A phenylalanine in a loop, directly after a pair of aspartates, offers a hydrophobic foothold on an acidic face of our target, the Bacteroidota transcription elongation factor GreAB.

Target sequence: MIDIKKLDEDLTALVKAKIALSKLTYADNDYDKIEEELHDLEDDFQENYGEYLEEALADVHDEFCPDNDVLLPIAYLADEYVVTEDTIDVAPGHGVLVEADDFASSKVTLALAPKPTRIVLQAGNDHKEVVWKAS

Starting nanobody: QVQLQESGGGLVQPGGSLRLSCAASGRTFDILRKSWFRQAPGKEREFVAVAFRTGGFKFYADSVQGRFTVSRDDAKNTVYLQMNSLKPEDTAVYYCAIRTRRGSSSSYRYWGQGTQVTVSA

Predicted structure:
């Protein structure tokens, strides 16, 4: 039984922590503390939501990229997000690279994003689709 | 077992239109995507279009974008390809393909027999 609102809040916190760490360098006094906090958040997130999200990712892989292994959900946190107003979007071209034979050789990526908790597929430069949303 | 039957091919002049159909029969529940491929003589089979179940998402090869439209009628287990503004370069055997939910490692994509499309003056 998954609290969808709590999931979205926890994913938001996780993504914000990832963004915060990306703005720091090794030389910053707080770098090690923030990195440790991020890993703790990732561990908790995987423990609390991993089974639910693994099933969602398996369904997405079956439809869009069935020949690719399904990874742990935390692997689908993109390395860059675009924050606009009250939204968090996956940065263009970021996410787990997958091989999908029905996309005319376009680069295809999958990523997890909050607000709302969803899986985003990107194909080439022009296609971005929400292919799953938590419910 | 899923069986696929394409129809609607034929001879057409450049600039003309054709509508291909592909009917699926047999065990057809859980079809996740319906796609079209084509193969010209002496060339490798190439992707043309796909209609995914999720969100009505559709994707096209660059060579047909804006001229071809894929659609699906899940109640009839049928996928269509509307081909407009046809060019001699579109001459090929057109195949439909479907994918069902993962459960068999040997074949999770089924292919039709193909239908010939010829575009010539």
């Amino acid at each position: 039984m998954i609290d969808i609102k709590k999931l979205d809040e926890d994913l938001t916190a996780l993504v914000k922590a990832k963004i915060a760490l990306s703005k720091l360098t090794y030389a910053d006094n707080d770098y090690d503390k923030i990195e440790e906090e991020l890993h703790d958040l990732e561990d908790d997130f995987q423990e609390n939501y991993g089974e639910y999200l693994e099933e969602a990712l398996a369904d997405v892989h079956d439809e869009f990229c069935p020949d690719n292994d399904v990874l742990l959900p935390i692997a689908y946190l993109a390395d860059e997000y675009v924050v606009t107003e009250d939204t968090i979007d996956v940065a263009p071209g970021h996410g787990v690279l997958v091989e999908a034979d029905d996309f005319a050789s376009s680069k295809v990526t999958l990523a997890l994003a909050p607000k709302p908790t969803r899986i985003v597929l990107q194909a080439g430069n022009d296609h971005k689709e929400v292919v799953w949303k938590a419910s | 077992q899923v069986q696929l039957q394409e129809s609607g091919g034929g001879l057409v002049q450049p600039g003309g239109s054709l509508r291909l159909s592909c009917a699926a029969s047999g065990r057809t529940f859980d079809i996740l995507r319906k796609s079209w491929f084509r193969q010209a003589p002496g060339k490798e089979r190439e992707f043309v279009a796909v209609a995914f179940r999720t969100g009505g998402f559709k994707f096209y090869a660059d060579s047909v974008q804006g001229r071809f439209t894929v659609s699906r009628d899940d109640a009839k287990n049928t996928v269509y390809l509307q081909m407009n503004s046809l060019k001699p370069e579109d001459t090929a055997v057109y195949y439909c393909a479907i994918r069902t939910r993962r459960g068999s490692s040997s074949s999770y994509r089924y292919w039709g027999q193909g239908t010939q499309v010829t575009v010539s003056a």

That residue is the target's Phe103, and the site also includes its helical Glu63 and Phe64. Numbering runs sequentially along each chain, without an antibody scheme, and substitutions are always in the binder. Every structure, and every verdict on binding, is computed rather than measured.

Q: What follows from changing phenylalanine 52 to tyrosine in CDR2 and tyrosine 108 to phenylalanine in CDR3?

A: Predicted binding is weaker, and no reliable pose emerges. Phe52 lies against the target's Glu63, Phe64 and Phe103, whereas Tyr108 has no lasting contact, so the added hydroxyl is the likelier culprit.

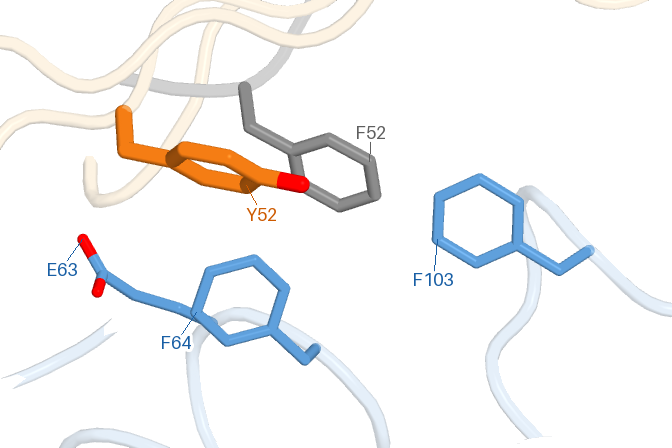
Phenylalanine 52 to tyrosine, with the old side chain gray, the new one orange, and target Glu63, Phe64 and Phe103 blue. The close-ups each come from a single predicted structure, whose polar contacts are dashed; only those that persist from model to model count as bonds in the text.

Q: How about valine 50 to leucine and arginine 53 to lysine in CDR2, with tyrosine 108 to phenylalanine?

A: The modelled interface deteriorates sharply, leaving the pose uncertain. Val50 rests on target Asp102, where leucine may be too bulky. Arg53 bonds through its backbone, which lysine could also do.

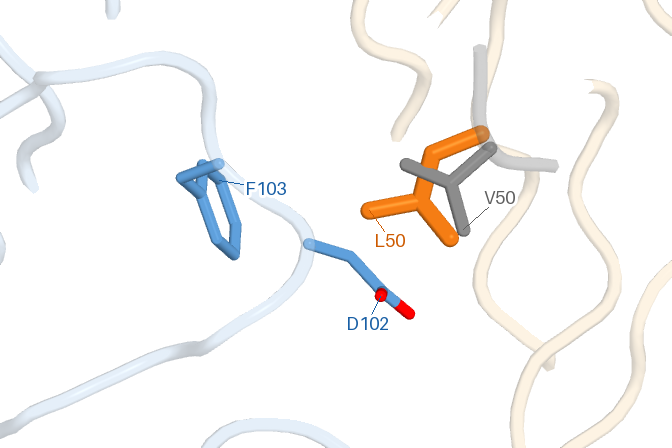
Valine 50 to leucine beside target Asp102 and Phe103.

Q: Suppose we change glycine 55 to asparagine in CDR2 and tyrosine 108 to leucine?

A: Predicted binding is much stronger, making this design the incumbent, the one we build on. Where glycine had no steady partner, Asn55 hydrogen-bonds to the backbone of target Val130, in a strand. That plausibly explains the gain, although Leu108, still without a partner, could help indirectly.

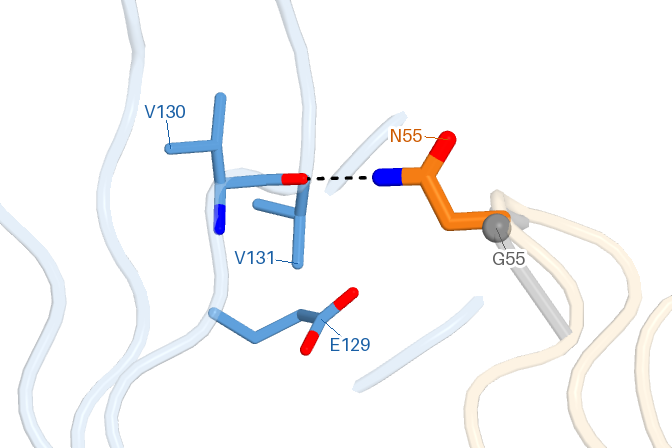
Glycine 55 to asparagine beside target Glu129, Val130 and Val131.

Q: What of phenylalanine 57 to leucine in CDR2, with arginine 101 to lysine and serine 107 to valine in CDR3?

A: The modelled interface improves, and all three are kept. Leu57 retains target Phe64 and Glu129 but releases Phe103 and Leu121. Lys101 keeps the salt bridge to target Asp62, here losing Asp59. Val107 newly touches target Asp62 and Pro66, perhaps burying enough nonpolar surface to compensate.

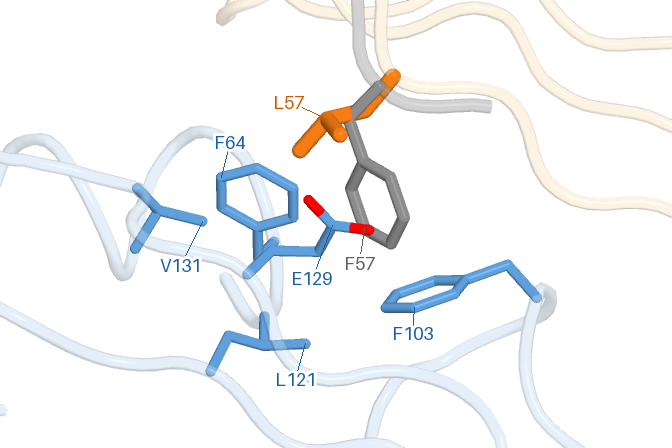
Phenylalanine 57 to leucine among target Phe64, Phe103, Leu121 and Glu129.

Q: What happens with arginine 33 to alanine and lysine 34 to methionine in CDR1, plus serine 105 to glycine in CDR3?

A: Stronger predicted binding gives us a new incumbent. Arg33's salt bridges to target Asp101 and Asp102 vanish, but binder Arg99 takes over its bond to the target's Glu63 backbone, and binder Ser35 bonds to Asp102. Arg33 may have crowded its neighbours. Positions 34 and 105 make no steady contact before or after.

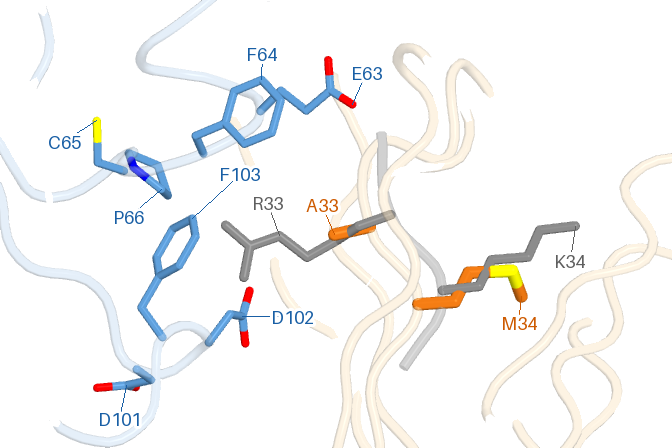
Arginine 33 to alanine and lysine 34 to methionine near target Glu63, Asp101 and Asp102.

Q: And alanine 33 to lysine, arginine 53 to lysine and, in CDR3, glycine 103 to aspartate?

A: Predicted binding weakens. Lys33 restores the bridges to target Asp101 and Asp102, but binder Arg99 trades its Glu63 and Asp102 partners for Asp101. Lys53 keeps its backbone bond, and binder Asp103 finds no partner. The positive side chains at 33 and 99 seem to compete.

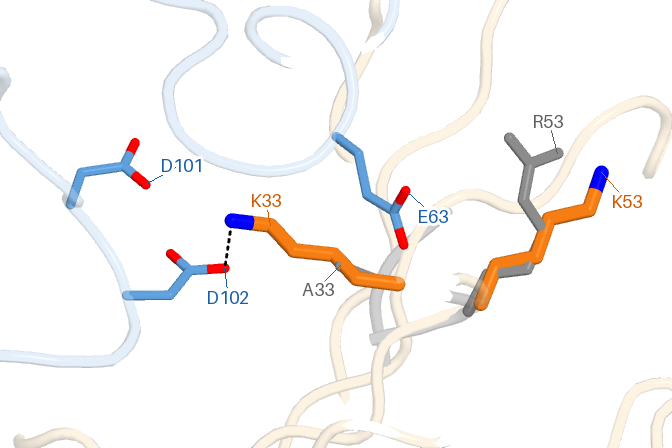
Alanine 33 to lysine and arginine 53 to lysine near target Glu63, Asp101 and Asp102.

Q: What do you expect from leucine 32 to arginine in CDR1, with phenylalanine 52 to threonine and phenylalanine 59 to methionine in CDR2?

A: Predicted binding is far weaker, with no dependable pose. In the incumbent, Leu32 leans on target Asp62 and Glu63, both rings meet target Phe103, and Phe59 also covers target Ala123 and His127. Losing that aromatic cluster is probably costly.

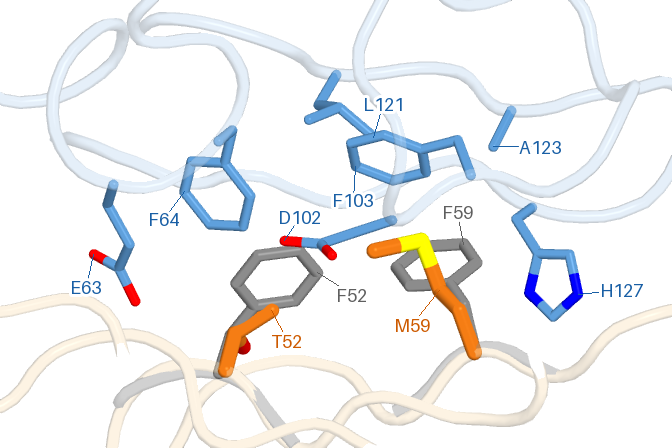
Phenylalanine 59 to methionine and phenylalanine 52 to threonine, overlaid on the earlier pose near target Phe64, Phe103 and His127.

Q: How do phenylalanine 59 to tryptophan and, in CDR3, arginine 102 to glutamate fare?

A: The modelled interface improves, so both carry forward. Trp59 keeps target Phe103, Ala123 and His127 and extends to Ser106, suggesting that the broader ring covers this patch better. Binder position 102 has no steady contact on either side of this substitution, though its charge could matter.

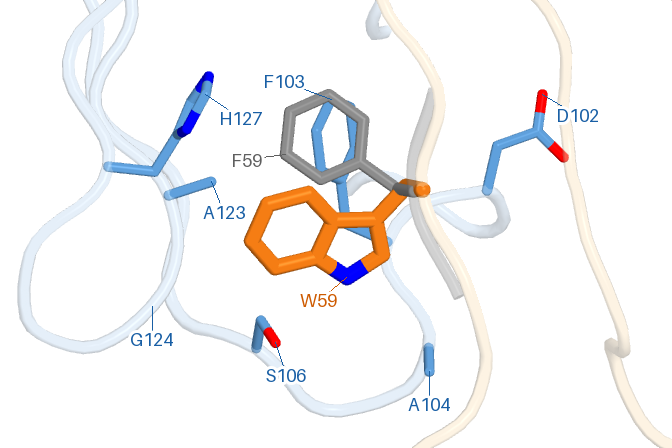
Phenylalanine 59 to tryptophan among target Phe103, Ser106, Ala123 and His127.

Q: What about leucine 32 to methionine with phenylalanine 52 to serine?

A: Much weaker predicted binding results. Met32 preserves leucine's contacts, but Ser52 reaches only target Phe64, abandoning Glu63, Asp102 and Phe103. Serine appears too small for this space.

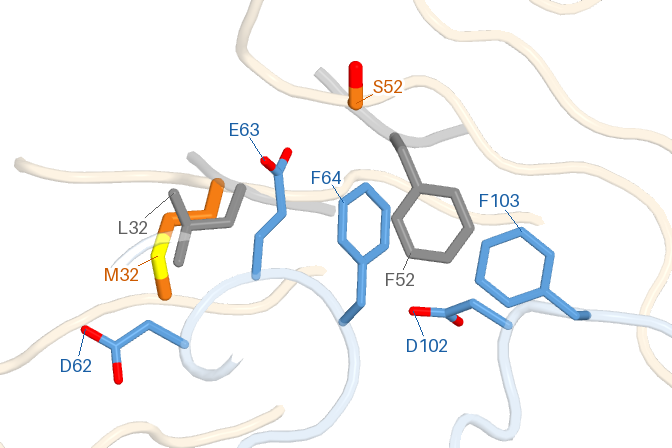
Phenylalanine 52 to serine and leucine 32 to methionine near target Asp62, Glu63, Phe64 and Phe103.

Q: Suppose we try asparagine 55 to aspartate, leucine 57 to arginine and, in CDR3, arginine 99 to leucine?

A: The modelled interface deteriorates severely, and the binder cannot be placed reliably. Asp55 may repel target Glu129, to which Asn55 now bonds. Arg57 brings charge where leucine meets target Phe64 and Phe103, and Leu99 cannot bridge to target Asp102.

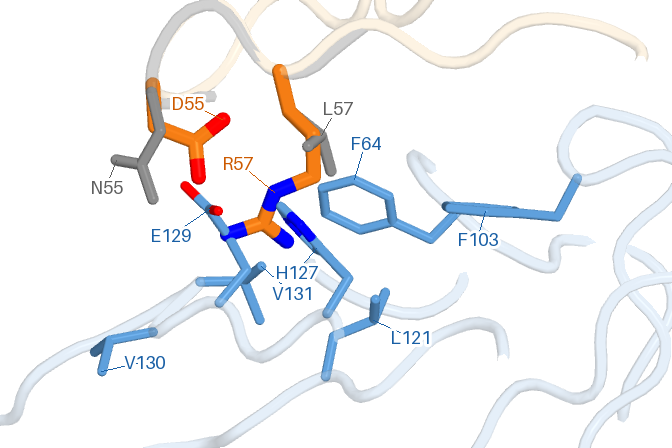
Leucine 57 to arginine and asparagine 55 to aspartate, overlaid on the earlier pose near target Phe64, Phe103 and Glu129.

Q: Where do phenylalanine 52 to asparagine and leucine 57 to methionine take us?

A: Predicted binding is far weaker. Both positions keep target Phe64 but lose Phe103, and Met57 exchanges target His127 for Val131. Leaving Phe103 less well covered is a plausible cause.

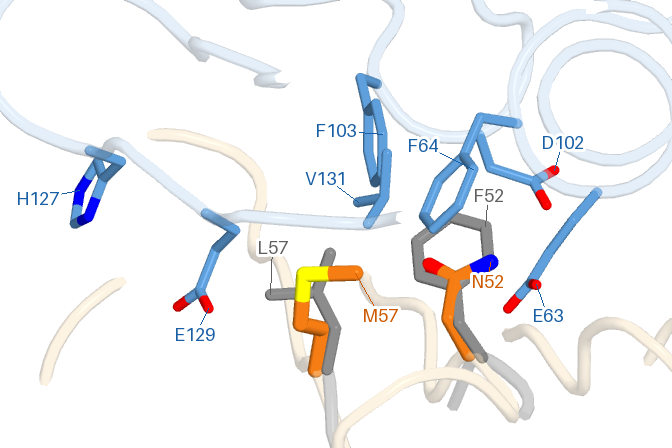
Leucine 57 to methionine and phenylalanine 52 to asparagine among target Phe64, Phe103 and Val131.

Q: And serine 35 to asparagine in CDR1, with phenylalanine 52 to isoleucine?

A: The modelled interface deteriorates greatly. Asn35 hydrogen-bonds to target Asp102, which serine only grazes, but Ile52 loses target Asp102 and Phe103. Hydrophobicity apparently cannot replace the reach of a flat ring.

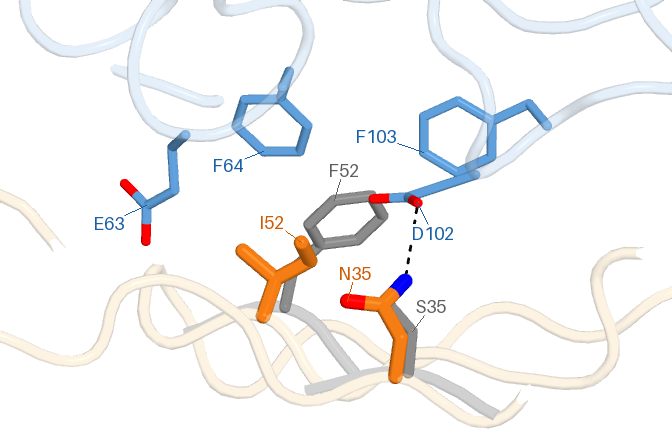
Phenylalanine 52 to isoleucine and serine 35 to asparagine near target Phe64, Asp102 and Phe103.

Q: What comes of leucine 32 to asparagine, arginine 99 to serine and glycine 105 to aspartate?

A: Predicted binding is much weaker, and the pose is unresolved. Serine is unlikely to match Arg99's hold on target Glu63, Pro66 and Asp102. Asn32 sacrifices nonpolar surface, and Asp105 may repel nearby target Asp62.

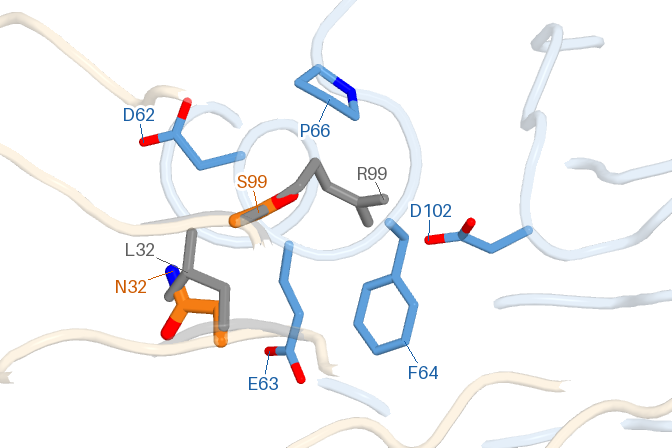
Arginine 99 to serine and leucine 32 to asparagine, overlaid on the earlier pose near target Glu63, Pro66 and Asp102.

Q: How about leucine 32 to isoleucine, tryptophan 59 to phenylalanine and glycine 105 to leucine?

A: Here the modelled interface deteriorates. Ile32 keeps leucine's partners and Leu105 finds none, while Phe59 loses target Ser106 and Asn55 loses target Glu129. This supports a preference for tryptophan without isolating it.

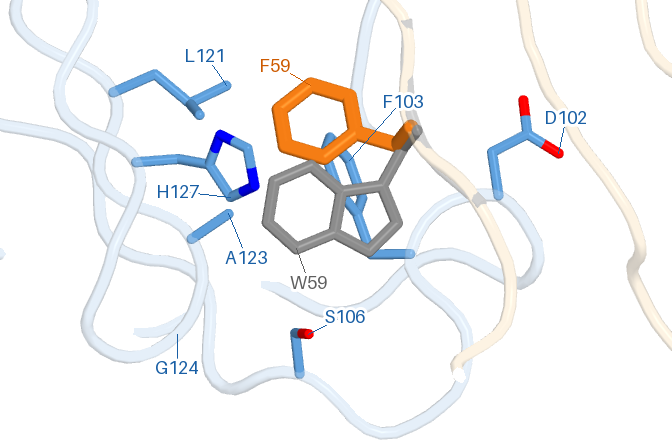
Tryptophan 59 to phenylalanine among target Phe103, Ser106, Ala123 and His127.

Q: What if we change asparagine 55 to tyrosine and arginine 99 to glutamate?

A: Predicted binding weakens drastically, with no trustworthy pose. Tyrosine may not fit where Asn55 bonds to the target strand, and Glu99 would face a like charge in target Asp102.

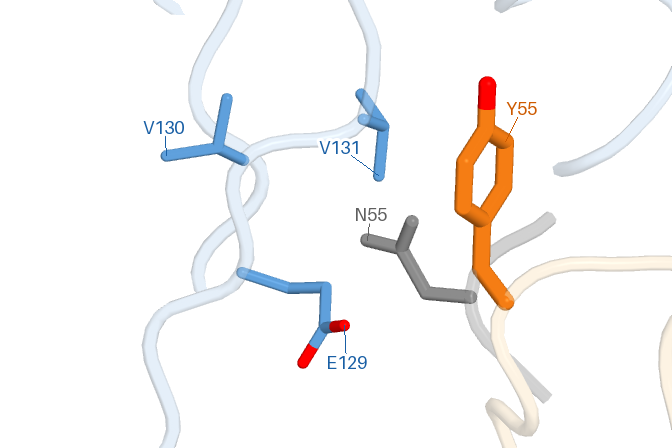
Asparagine 55 to tyrosine, overlaid on the earlier pose near target Glu129, Val130 and Val131.

Q: What do serine 35 to phenylalanine and phenylalanine 52 to tyrosine do?

A: They make predicted binding weaker. Phe35 meets target Asp101, while Tyr52 hydrogen-bonds to target Asp102 but loses Phe103. The polar bond seems a poor trade for ring contact, though Phe35's bulk may also interfere.

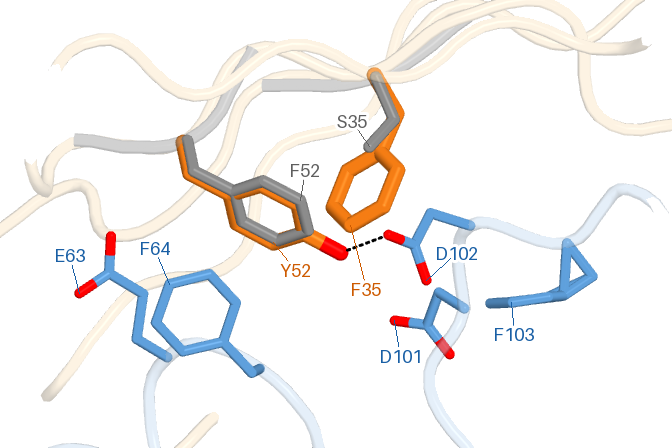
Phenylalanine 52 to tyrosine and serine 35 to phenylalanine near target Asp101, Asp102 and Phe103.

The best design is therefore the one that introduces Trp59 and Glu102, inheriting Ala33, Met34, Asn55, Leu57, Lys101, Gly105, Val107 and Leu108. Its predicted binding is far stronger than the starting nanobody's, and its interface is modelled with confidence.

Final sequence: QVQLQESGGGLVQPGGSLRLSCAASGRTFDILAMSWFRQAPGKEREFVAVAFRTNGLKWYADSVQGRFTVSRDDAKNTVYLQMNSLKPEDTAVYYCAIRTKEGSGSVLRYWGQGTQVTVSA

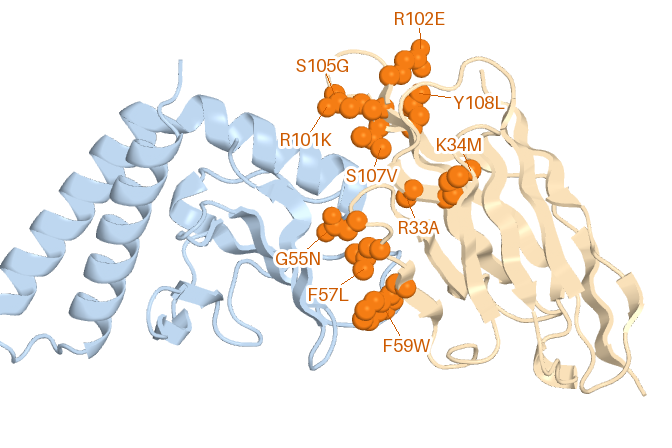
The final complex, with the target pale blue, the binder pale orange and side chains that differ from the start as orange spheres.

What does this target want? Substitutions always come in groups here, so individual preferences are inferences. The predictions favor a hydrophobic CDR2 cluster around the target's Phe64 and Phe103: phenylalanine at binder position 52, leucine at 57 and tryptophan at 59. Beside it, they favor a neutral amide at 55 to bond with target Glu129 and Val130, and aliphatic side chains at 32 and 107 against target Asp62. Positive charge suits binder positions 99 and 109, by the target's loop aspartates, and 101, by its Asp59 and Asp62. The predictions discourage replacing Phe52 or Arg99, putting acid or bulk at 55, and adding positive charge at 33, even though it forms salt bridges.